# Substitutions in a minibinder against oyster lysozyme 3

The target is the I-type lysozyme domain of lysozyme 3 from Crassostrea virginica.

Target sequence: TGIVSQQCLQCICNVESGCKAIGCHFDVNSDSCGYFQIKEGYWHDCGSPGSSWRSCANDLACASKCVQAYMSRYIGFSGCSHSCESYARIHNGGPAGCKHTNTLGYWSHVHAQGCS

Starting binder sequence: SVEEKLQKLMKKFMKEGFYSLGQAFYEEVKDVWEEEGGELSKEEARELAREFFAKVKKNGLPLDPKQAEKLLELFLELADLAVEKLREEDRRRR

All structures and binding outcomes here are computed predictions, not measurements.

## Candidate 1: F52I, V56A, N59A

In the starting design, the initial template, F52, V56 and N59 of helix 3 all lie against target F77. Replacing them is predicted to improve binding, and this candidate becomes the template. All three smaller side chains still touch the target ring and may accommodate it with less crowding.

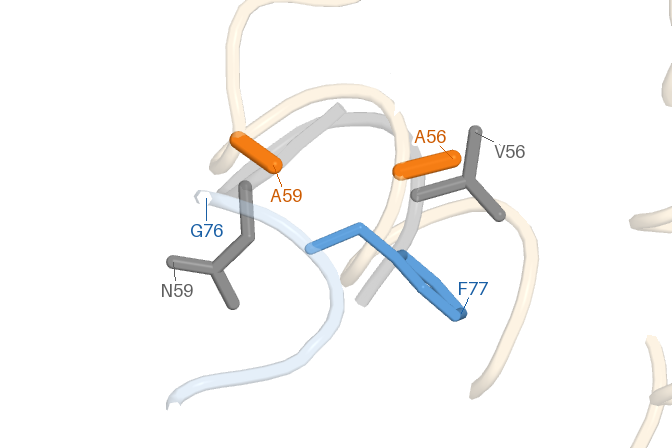
Binder N59A and V56A near target G76 and F77, with old side chains gray, new ones orange and target residues blue. Here and below, any dashes link polar atoms that lie close in one sampled model; a bond that most other predictions lack is treated as absent in the text.

## Candidate 2: K55R, D64S, Q67E

Binder K55, in helix 3, touches target F77, while binder D64 and Q67 make no persistent contact. The predicted effect is neutral, and the template stays. R55 keeps the contact, plausibly because arginine and lysine both offer an aliphatic stem.

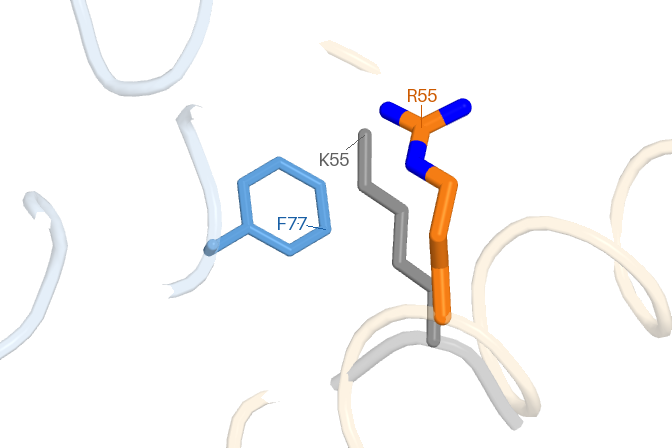
Binder K55R beside target F77.

## Candidate 3: I52F, K55R, D90L

Binder I52 and K55 rest on target F77, whereas D90 in binder helix 4 is outside the interface. Predicted binding is essentially unchanged, so nothing is adopted. F52 touches the ring and R55 no longer does so consistently. Position 52 appears to accept either hydrophobic residue.

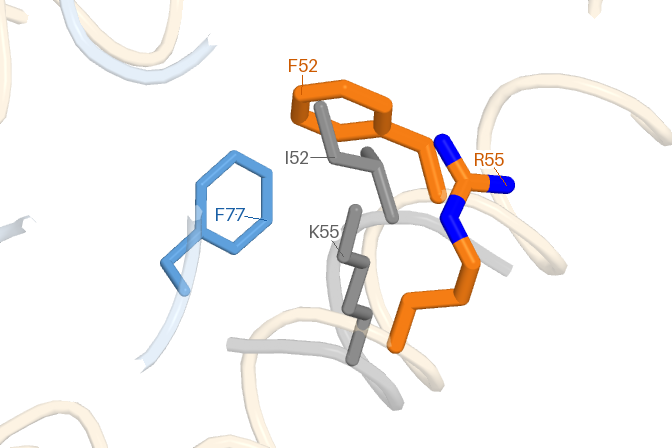
Binder I52F and K55R with target F77.

## Candidate 4: A56V, A59N, D90E

Two binder alanines that touch target F77 revert, and the noncontacting D90 becomes glutamate. This is expected to hurt, and the template is retained. V56 and N59 both meet target F77, and N59 also reaches target G76, suggesting that extra contact need not mean a better fit.

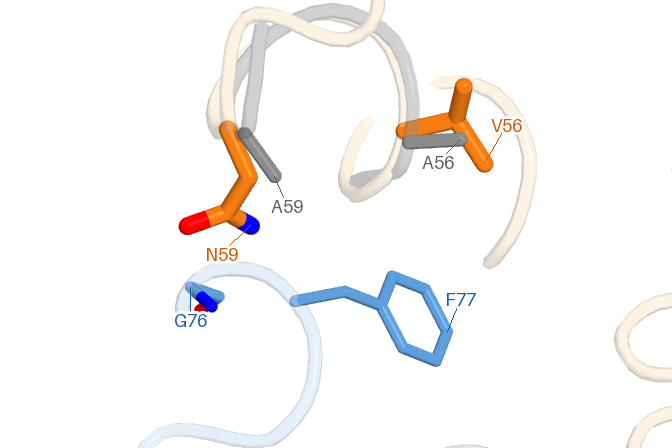
Binder A59N and A56V near target G76 and F77.

## Candidate 5: L9V, A56V, A59N

The same alanines on target F77 revert, now with a substitution at the noncontacting L9 in binder helix 1. The set is predicted to impair binding and is dropped. The new contacts match those of candidate 4. The shared reversions are the likely cause, although the roles of positions 56 and 59 cannot be separated.

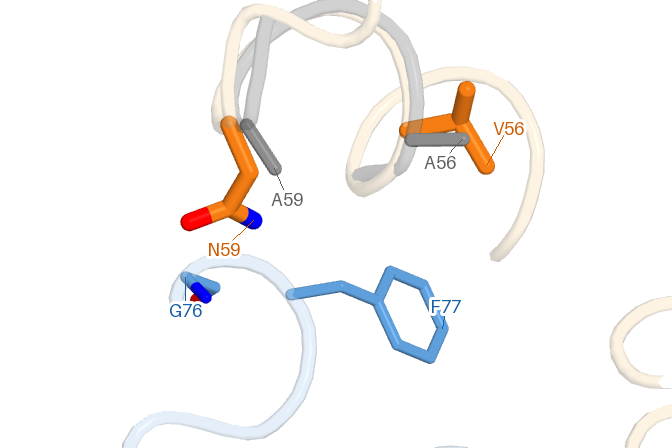
Target G76 and F77 with binder A59N and A56V.

## Candidate 6: F18D, Y19H, L21R

In binder helix 2, the backbones of F18 and Y19 hydrogen-bond to target D45. F18 also touches target R73, Y19 target G41, and L21 target Y74 and F77. The substitutions are predicted to destabilize the complex severely and are discarded. The binder cannot be placed reliably, so its new contacts are unknown. Plausibly, D18 repels target D45 and the charged R21 suits the aromatic patch poorly.

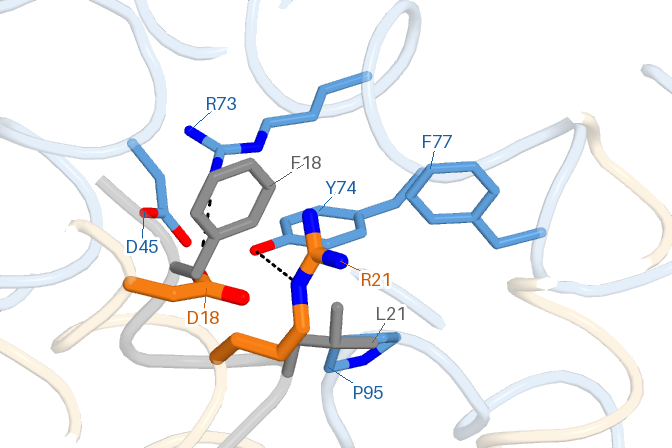
Binder L21R and F18D with target D45, R73, Y74, F77 and P95.

## Candidate 7: E3Q, K55R, K57V, P65E

Of these binder residues in helices 1, 3 and 4, only K55 contacts the target, at F77. The combination is expected to help slightly and becomes the template. R55 lies against target F77 and hydrogen-bonds to its backbone, while binder L61 gains contact with that residue and binder A56 largely loses it. The new bond may contribute, but K55R brings no gain in candidates 2 and 3, so it cannot take sole credit.

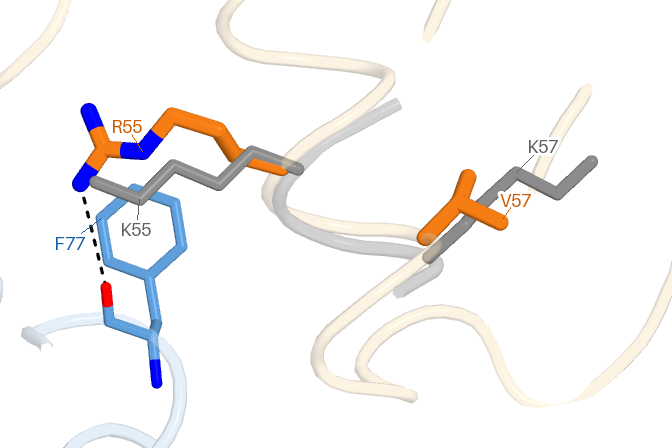
Binder K55R and K57V with target F77.

## Candidate 8: Q23K, I52F, R55K

Binder I52 touches target F77, R55 also bonds to its backbone, and Q23 in binder helix 2 has no lasting contact. The predicted effect is negative, leaving the template in place. F52 and K55 still meet the ring, but the hydrogen bond disappears. Binder L21 loses target P95, and binder A56 replaces L61 against target F77. These losses may together explain the decline.

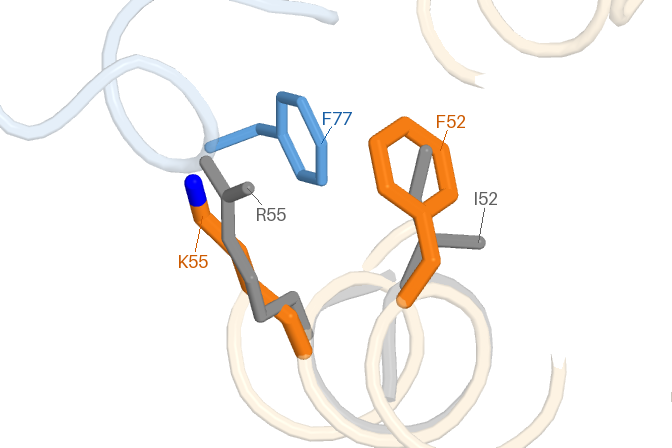
Binder R55K and I52F beside target F77.

## Candidate 9: E16M, E39K, I52F

Binder E16, in helix 1, grazes target R73, the binder loop residue E39 makes no regular contact, and I52 touches target F77. This set is expected neither to help nor to hurt and is not kept. M16 remains marginal. F52 contacts target F77, which gains packing from binder A56 and loses it from R55 and L61. This patch seems to tolerate some rearrangement.

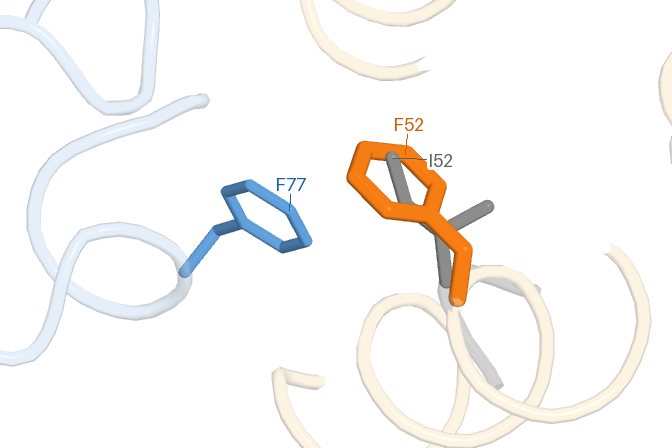
Binder I52F next to target F77.

## Candidate 10: E39K, R55E, A56V, L61I

The binder loop residue L61 spans target R73, Y74 and F77. Binder R55 bonds to the backbone of target F77, A56 only brushes that residue, and binder E39 is off the interface. Binding is predicted to be impaired, so the template stands. E55 and V56 touch target F77, but the hydrogen bond is gone, and I61 reaches only target R73 and Y74. Glutamate cannot donate that bond, and β-branched side chains may fit less well here.

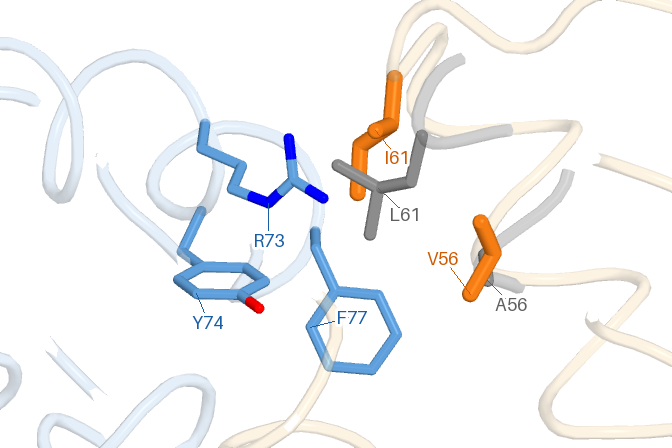
Binder L61I and A56V with target R73, Y74 and F77.

## Candidate 11: L9V, M14E, F25L, R46K

Binder M14, in helix 1, lies across target E40, G41 and H44, while the other three residues make no sustained contact. The predicted effect is strongly negative, and the candidate is set aside. E14 keeps contact with target H44 but brings a negative charge close to target E40. Binder A24 replaces L21 at target P95, and binder A56 replaces L61 at target F77. Repulsion is a likely cause, though the other substitutions could disturb the binder's own packing.

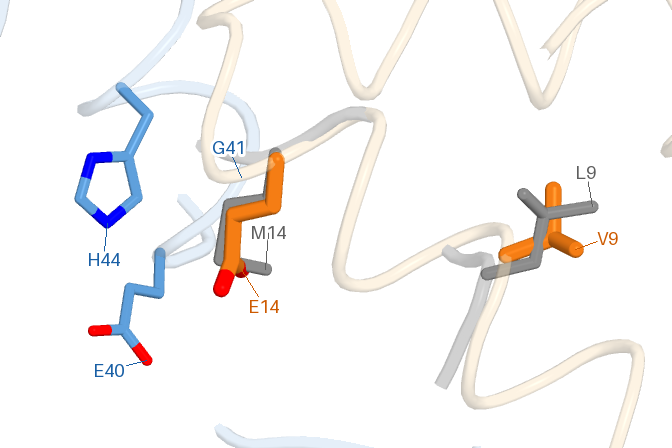
Binder M14E and L9V with target E40, G41 and H44.

## Candidate 12: G17S, L21F, A56W

The backbone of binder loop residue G17 hydrogen-bonds to target R73. Binder L21 covers target Y74, F77 and P95, and A56 skims target F77. These substitutions are expected to hurt greatly and are not carried forward. S17 keeps its bond and adds one to the target H44 backbone, F21 misses target P95, and binder W56 and P62 meet target F77 as I52 loses it. Binder F18 loses both its bond to target D45 and its contact with target R73. The added bulk probably shifts the binder out of position.

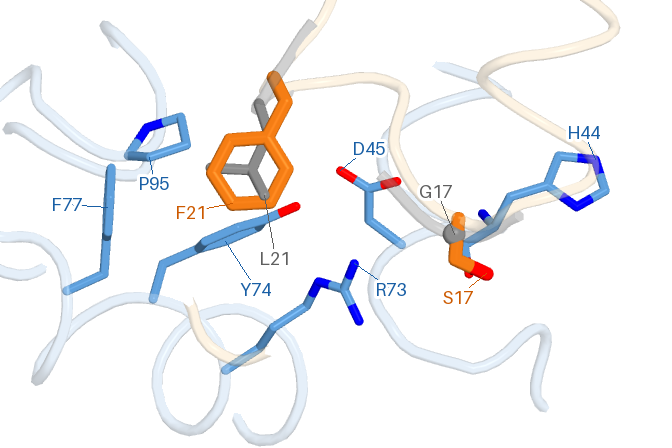
Binder L21F and G17S with target H44, D45, R73, Y74, F77 and P95.

## Candidate 13: M14E, S20D, V29L

Binder S20, in helix 2, hydrogen-bonds to target D45 and Y70 and touches target Y70, Y74 and P95. M14 rests on target E40, G41 and H44, and binder V29 is noncontacting. The set is predicted to destabilize the complex sharply, and the template is unchanged. D20 keeps the backbone bond to target D45 and the bond to target Y70, but its side chain now confronts D45 with a like charge. E14 similarly approaches target E40, and binder L21 loses target P95. Repulsion at either or both sites probably contributes.

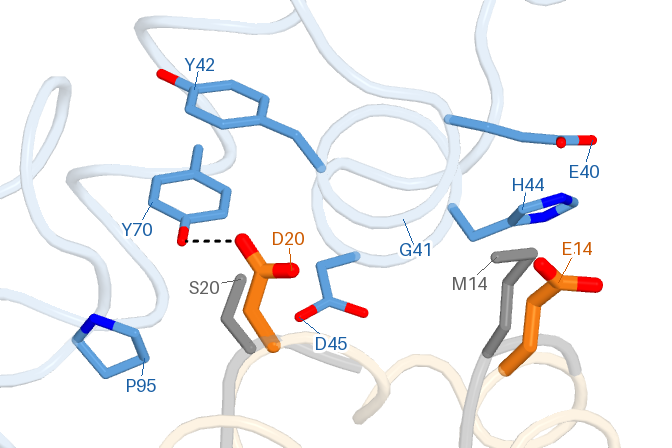
Binder S20D and M14E with target E40, H44, D45, Y70, P95 and their neighbors.

## Candidate 14: E16M, E39K, L63K

Binder E16 has only glancing contact with target R73, and the binder loop residues E39 and L63 have none that persists. The substitutions are predicted to improve binding slightly and enter the template. M16 still only grazes target R73, and neither lysine engages the target, so these contacts do not explain the gain.

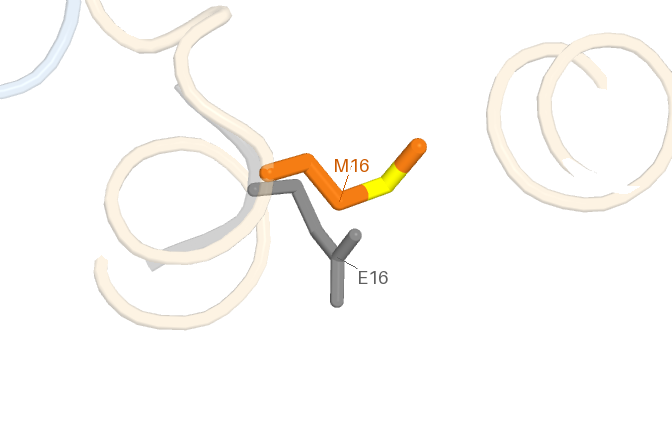
Close-up of binder E16M.

## Resulting design

Candidate 14 is the best overall and is predicted to bind far better than the start. It carries E3Q, E16M, E39K, F52I, K55R, V56A, K57V, N59A, L63K and P65E, and its interface is modeled with confidence.

Final binder sequence: SVQEKLQKLMKKFMKMGFYSLGQAFYEEVKDVWEEEGGKLSKEEARELAREIFARAVKAGLPKDEKQAEKLLELFLELADLAVEKLREEDRRRR

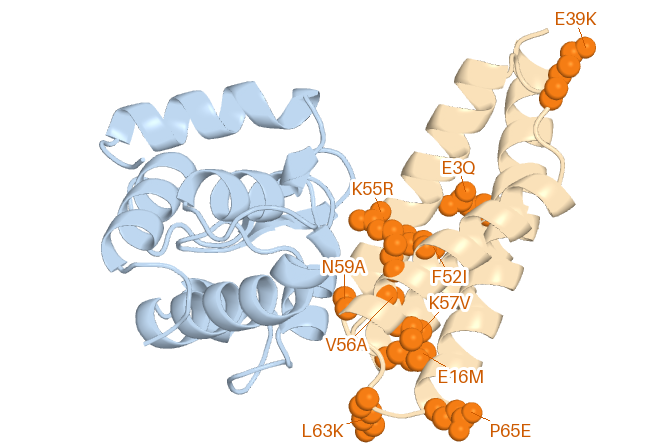
The whole final complex, with the target pale blue, the binder pale orange and side chains that differ from the start as orange spheres.

## What the predictions favor

The predictions favor keeping binder residues 17 to 21. G17 bonds to target R73, the backbones of F18, Y19 and S20 converge on target D45, and the small, neutral S20 side chain bonds to target D45 and Y70. Hydrophobic L21 covers target Y74, F77 and P95, while the uncharged binder M14 suits the surface at target E40, G41 and H44.

Around target F77, the favored binder has small residues at 56 and 59, leucine at 61, isoleucine or phenylalanine at 52, and an arginine at 55 that can bond to the target backbone.

The predictions disfavor acidic side chains near target E40 and D45, charge or extra bulk at binder position 21, and larger residues at 56 and 59. Because every candidate combines substitutions, each of these preferences is an inference.